# Designing a minibinder for the ovochymase CUB domain

The target is the CUB domain of ovochymase from Halocynthia roretzi.

Target sequence: CGGIRELLTDHGEFSSKHYPNYYDADSICECFITAPTGKTIELNFLSFRLAGSDCADNVAIYDGLNSSYPRIIRLCINQGFNVTVPSSSNTMFVSFKTDGQVQDVGFEAYYYFS

Starting binder: GNSSPSRKEELEYFKELLENISEILKKHIEKIKEILKNGKKLSKKDIIKLRVLTRSVKEAKEQIKKLA

All structures and binding effects described here are computer predictions, not measurements.

1. What does F14Y+I24L do in the binder's first helix? Result: Predicted binding is greatly reduced, so the starting design remains the template. Binder F14 rests against target P20 and V105, while binder I24 only grazes target F81 and N82. The variant cannot be placed reliably on the target, leaving it unclear whether the added hydroxyl or the reshaped aliphatic side chain is responsible.

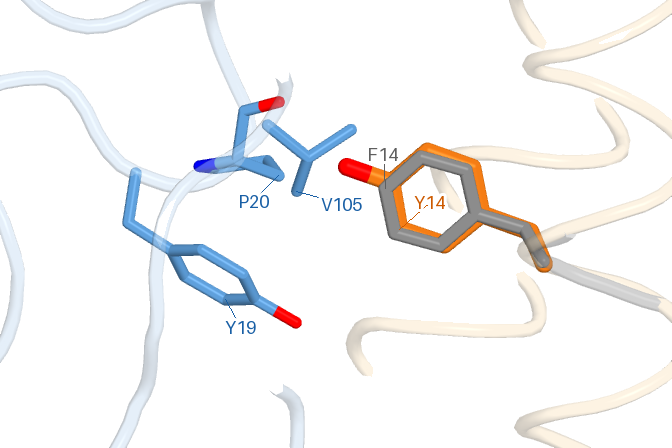
F14Y overlaid on the template's pose near target Y19, P20 and V105, with the old side chain gray, the new one orange and target residues blue. Only one of the repeated predictions is pictured each time, with dashes for its possible hydrogen bonds; some don't hold up in repeat predictions, and the text doesn't count them.

2. How does Y13I+K66R, with a substitution in each helix, compare? Result: The pair is expected to reduce affinity sharply and is dropped. Binder Y13 hydrogen-bonds to target S47 and the F48 backbone and lies against target R49 and V105. Isoleucine has neither its ring nor its hydroxyl. Binder K66 hydrogen-bonds to target N21, which arginine could in principle also do, but the variant's binding mode is uncertain.

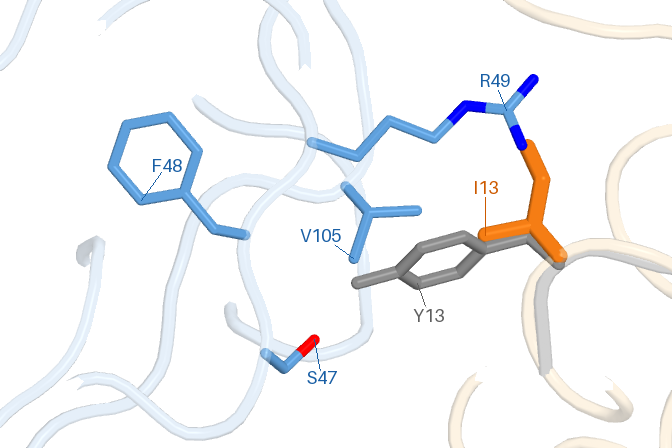
Y13I overlaid on the template's pose, with target S47, F48, R49 and V105.

3. What happens with V52S+E59H in the second helix? Result: Predicted binding is improved, and this becomes the template. Binder E59 sits close to the equally negative target E108, whereas H59 hydrogen-bonds to it, plausibly turning repulsion into attraction. Binder V52 touches target E13 and Y110, and the smaller serine stays against Y110. Elsewhere, binder I21 gains contact with target L46, and binder I48 with target Y110. Neither substitution is tested alone, so they share the credit.

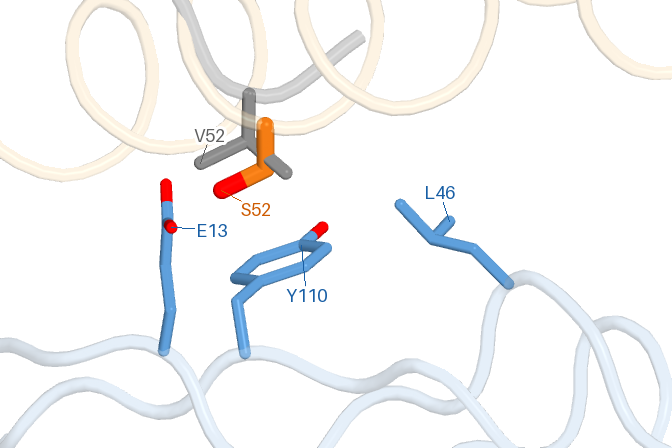
V52S with target E13, L46 and Y110.

4. What about S4P+I21R, in the N-terminal loop and first helix? Result: A large drop in affinity is predicted, and the template stands. Binder S4 only brushes target Y22, V102 and Q103, while binder I21 nestles against the hydrophobic target residues L46 and F81. Proline stiffens the loop and arginine brings a long, charged side chain, but no dependable complex emerges to explain the loss.

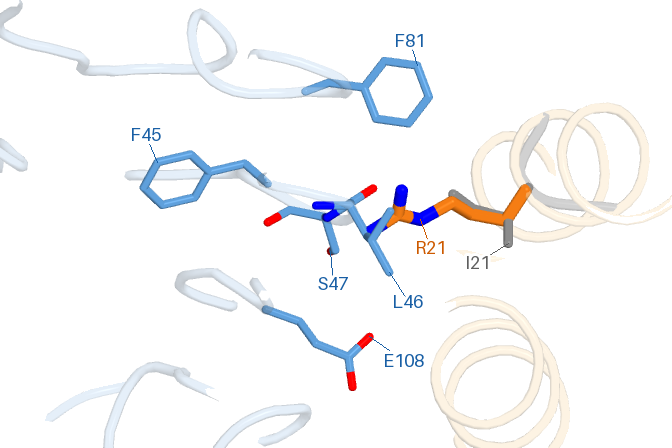
I21R overlaid on the template's pose, with target L46, S47 and F81.

5. How does Y13Q+I48V fare? Result: Predicted binding is much reduced, and neither substitution is kept. Glutamine can form hydrogen bonds, but it is shorter and more flexible than binder Y13 and may not reach target S47 and the F48 backbone. Valine trims binder I48, which lies against target H11, Y110 and Y112. Both helices may lose some grip, though the modelled arrangement is too uncertain to confirm it.

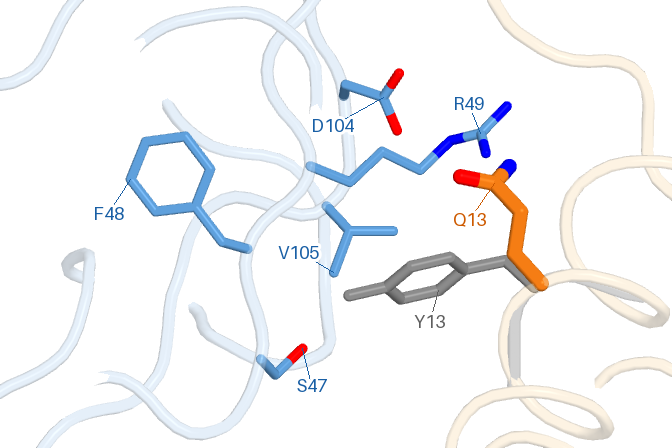
Y13Q overlaid on the template's pose, with target S47, F48 and R49.

6. What is the effect of K45E+I48H, early in the second helix? Result: These substitutions are expected to reduce affinity greatly and are discarded. Binder K45 forms a salt bridge with target E42 and both touches and hydrogen-bonds to target Y112. Glutamate would put negative charge near E42, while histidine would replace binder I48's hydrophobic surface with a polar ring. Either could explain why no convincing complex is found.

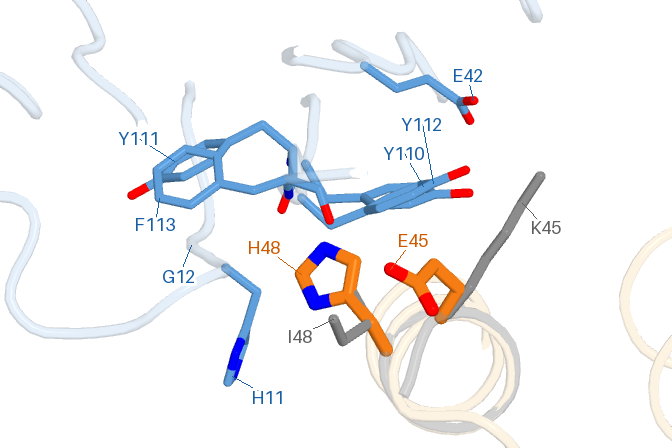
K45E+I48H overlaid on the template's pose, with target H11, E42, Y110 and Y112.

7. What follows from R55L+K66H, further along that helix? Result: Predicted binding falls steeply, so the template is retained. Binder R55 lies along target E13 and forms a salt bridge with it, which leucine cannot do. Histidine is shorter than binder K66 and may miss the hydrogen bond to target N21. With the variant's placement in doubt, both explanations remain inferences.

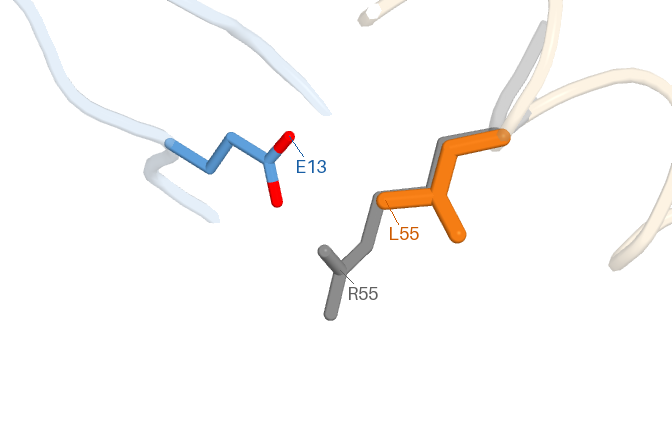
R55L overlaid on the template's pose, with target E13.

8. What does the alanine pair S4A+L17A do? Result: Affinity is expected to be far lower, and the pair is set aside. Binder S4 has little contact to lose, whereas binder L17, in the first helix, sits against target S47 and F81. Shrinking leucine to alanine could leave a gap there. That is the likelier cause, although the model settles on no clear binding mode.

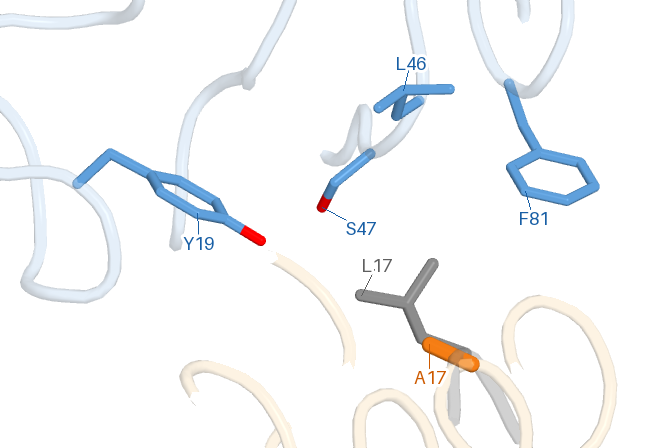
L17A overlaid on the template's pose, with target L46, S47 and F81.

9. How do the larger side chains of Y13W+Q63R compare? Result: Predicted binding is strongly reduced, leaving the template as it is. Tryptophan keeps an aromatic ring at binder position 13 but lacks the hydroxyl suited to target S47 and the F48 backbone. Arginine adds length and charge where binder Q63, in the second helix, rests on target P20. The complex is too poorly defined to separate these effects.

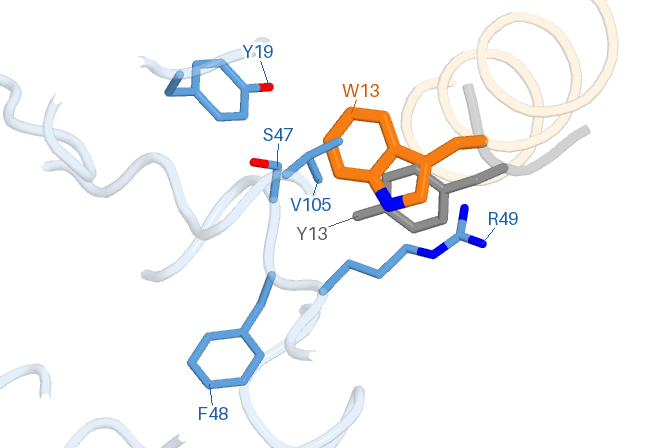
Y13W with target S47, F48, R49 and V105.

10. What about S3Y+E10D, in the loop and first helix? Result: This pair is expected to enhance affinity and becomes the template. Like the glutamate it replaces, binder D10 touches and hydrogen-bonds to target Y22. It also forms a salt bridge with target R49, which may outweigh its closeness to the negative target D104. Binder S3 skims target V102 and Y3 makes no lasting contact, so aspartate is the more plausible contributor. Meanwhile, binder P5 loses contact with target Y22, and binder I21 with target F81.

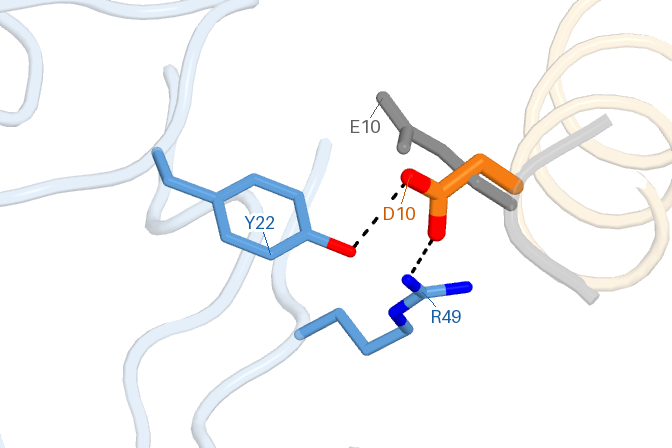
E10D with target Y22 and R49.

11. What happens when the first helix takes D10L+F14Y? Result: Predicted binding is reduced, and the variant is not adopted. Binder L10 still touches target Y22 but gives up that hydrogen bond and the salt bridge to target R49. Binder Y14 keeps its contacts with target P20 and V105 and adds a hydrogen bond to the P20 backbone. The binder's loop also gains hydrogen bonds to target Y22 and the Q103 backbone. These gains apparently fail to make up for the lost aspartate.

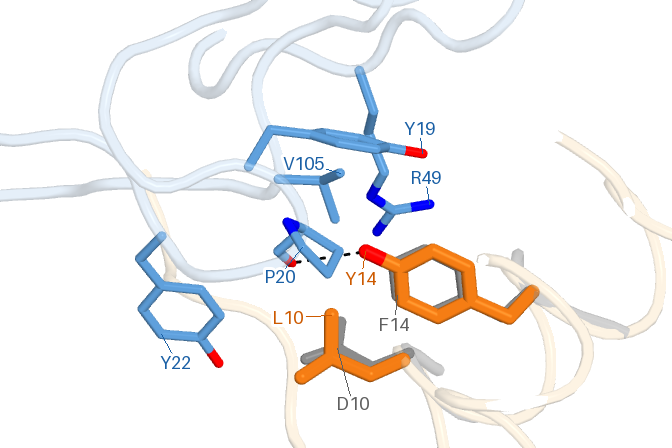
D10L+F14Y with target P20, Y22, R49 and V105.

12. How does D10E+S52V, which restores two starting residues, fare? Result: A large loss of affinity is predicted, so binder D10 and S52 stay. Binder E10 touches target Y22 without the hydrogen bond or the salt bridge to target R49. Binder V52 lies against target E13, L46 and Y110 but cannot make the hydrogen bond that S52 offers E13 in this template. Binder H59 also loses its bond to target E108, though binder R55 gains a salt bridge there. Well-placed polar groups seem to matter more here than extra hydrophobic contact.

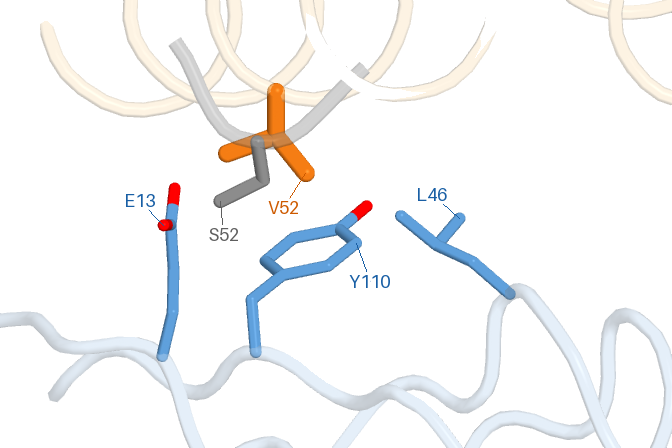
S52V with target E13, L46 and Y110.

13. What does D10A+L17I+I21E do along the first helix? Result: Predicted binding is greatly reduced, and none of the three is kept. Alanine removes binder D10's polar links to target Y22 and R49. Isoleucine shifts the branch point of binder L17 beside target S47 and F81, and glutamate puts a charge where binder I21 meets target L46. No trustworthy complex is available to show which matters most.

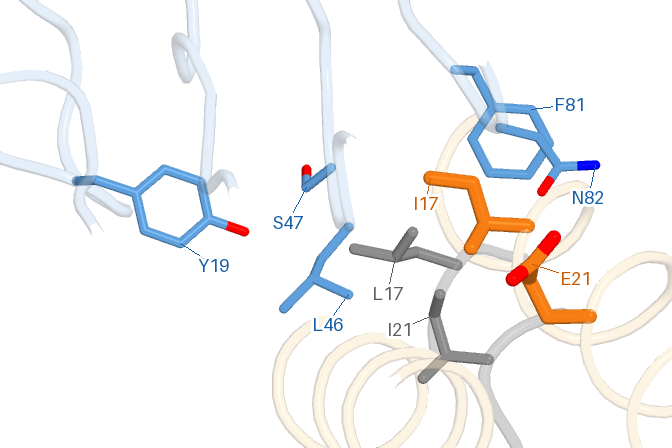
L17I+I21E with target L46, S47, F81 and N82.

14. What is the effect of S4P+N20F+I21R? Result: Predicted binding is improved, and all three enter the template. Binder P4 settles against target V102, where serine has no stable contact, and binder P5 now touches target Y22 and D104. Binder F20 covers target F81 and N82, whereas asparagine reaches only F81. Binder R21 keeps isoleucine's contact with target L46 and adds hydrogen bonds to its backbone and to target N82. Contacts of binder Y13 with target V105 and binder L53 with target L46 are lost. Since S4P+I21R fares poorly in trial 4, its value seems to depend on F20, the substitutions from trial 10, or both.

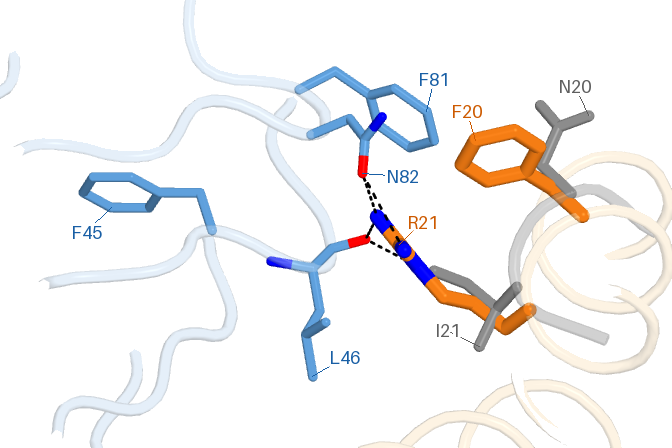
N20F+I21R with target F45, L46, F81 and N82.

15. What about the conservative pair R55K+S56N in the second helix? Result: It is expected to reduce affinity substantially and is not carried forward. Lysine keeps binder R55's charge but lacks the broad guanidinium group that meets target E13. Asparagine is bulkier than binder S56, which hydrogen-bonds to target E108. These acidic partners may require a precise fit, although the variant's position on the target is unresolved.

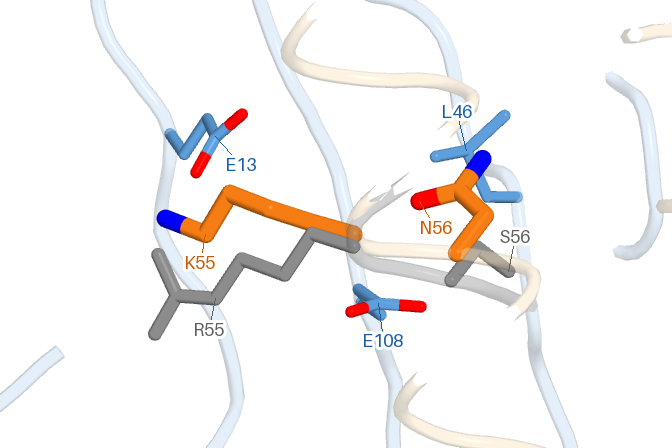
R55K+S56N overlaid on the template's pose, with target E13, L46 and E108.

16. How does D10I+Y13E compare? Result: Predicted binding drops sharply, and the template holds. Isoleucine cannot reproduce binder D10's polar bonds to target Y22 and R49. Glutamate at binder position 13 might pair with target R49, but it sacrifices the tyrosine that reaches target S47 and the F48 backbone. Disturbing both neighboring anchors may be why no reliable complex is predicted.

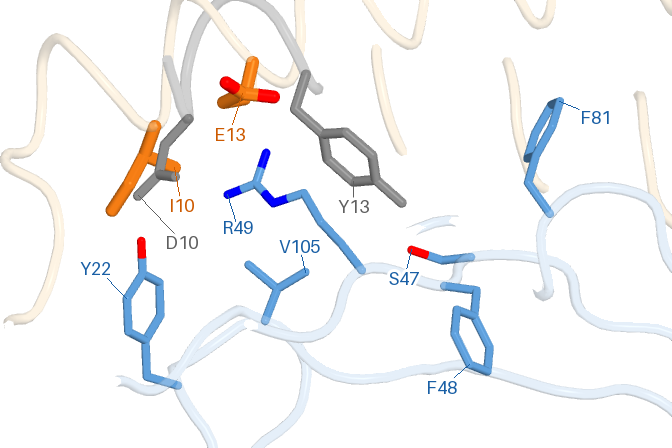
D10I+Y13E with target Y22, S47, F48 and R49.

17. What follows from D10S+L17F? Result: Much weaker binding is expected, so both substitutions are dropped. Serine is polar but cannot replace binder D10's salt bridge to target R49. Phenylalanine is hydrophobic like binder L17, yet its rigid ring may fit poorly against target S47 and F81. The binding mode is uncertain, so the loss cannot be assigned to either.

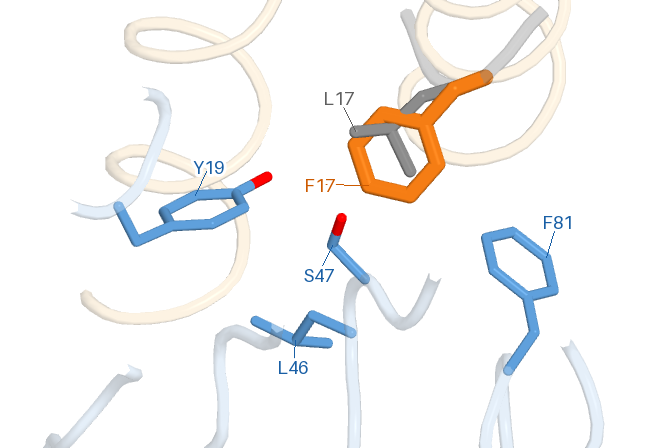
L17F overlaid on the template's pose, with target L46, S47 and F81.

18. What does E9Q+D10Y do near the start of the first helix? Result: The pair is expected to reduce affinity greatly and is discarded. Binder E9 makes only a glancing contact with target R49, while binder D10 forms a salt bridge with it. Together the substitutions remove negative charge near that arginine and add a bulky ring beside target Y22, which may explain the lack of a well-defined complex.

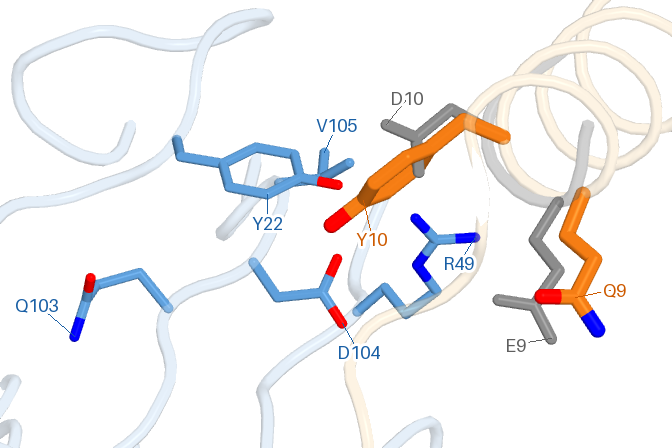
E9Q+D10Y overlaid on the template's pose, with target Y22, R49 and D104.

19. How does Y13F+R21Y+S52R fare? Result: Predicted binding is far lower, and the template is unchanged. Phenylalanine lacks the hydroxyl that binder Y13 offers target S47 and the F48 backbone. Tyrosine is unlikely to copy binder R21's bonds to the target L46 backbone and N82. Arginine could pair with target E13 but may crowd the space binder S52 occupies beside target Y110. The prediction is too uncertain to single out a cause.

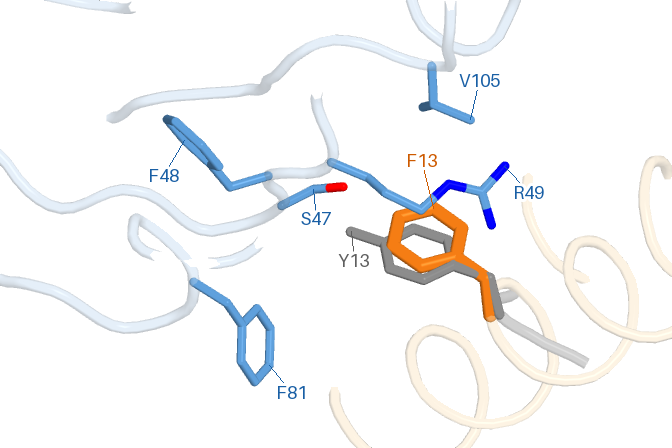
Y13F with target S47, F48, R49 and F81.

The best design comes from trial 14. It carries S3Y+S4P+E10D+N20F+I21R+V52S+E59H, has a confidently modelled interface and is predicted to bind far better than the starting design.

Final binder: GNYPPSRKEDLEYFKELLEFRSEILKKHIEKIKEILKNGKKLSKKDIIKLRSLTRSVKHAKEQIKKLA

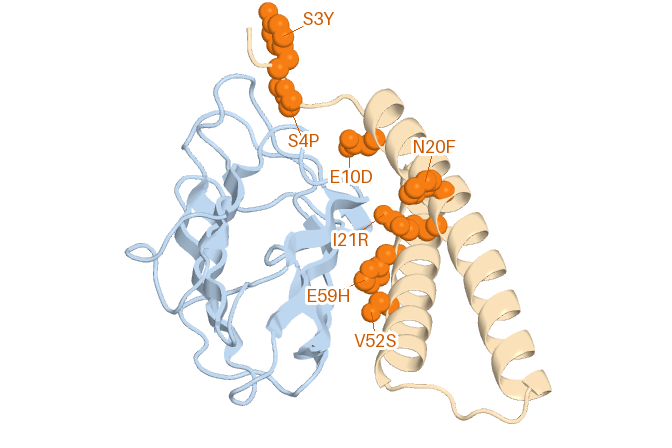
The whole final complex, with the target pale blue, the binder pale orange and side chains that differ from the start as orange spheres.

What does this target want from a binder? Along the first helix, the predictions favor a short acidic residue at binder position 10 for target R49 and Y22, and tyrosine at 13 for target S47 and the F48 backbone. They also favor hydrophobic side chains at 14, against target P20 and V105, and at 17, where leucine meets target S47 and F81. Binder F20 and R21 cover the patch around target L46, F81 and N82, favored in combination with P4 in the loop.

On the second helix, the predictions favor positive charges and hydrogen-bond donors facing the target's acidic residues. Binder K44 pairs with target D10, binder S52 and R55 with target E13, and binder S56 and H59 with target E108. Binder K45 and I48 rest against target Y112 and H11, respectively, while binder Q63 and K66 reach target P20 and N21.

The predictions argue against placing an acid next to target E108, removing the charge at binder position 10, or replacing binder Y13, L17, I48 or R55, even with similar residues. Every trial changes several positions at once, so these preferences are firmer for combinations than for any single substitution.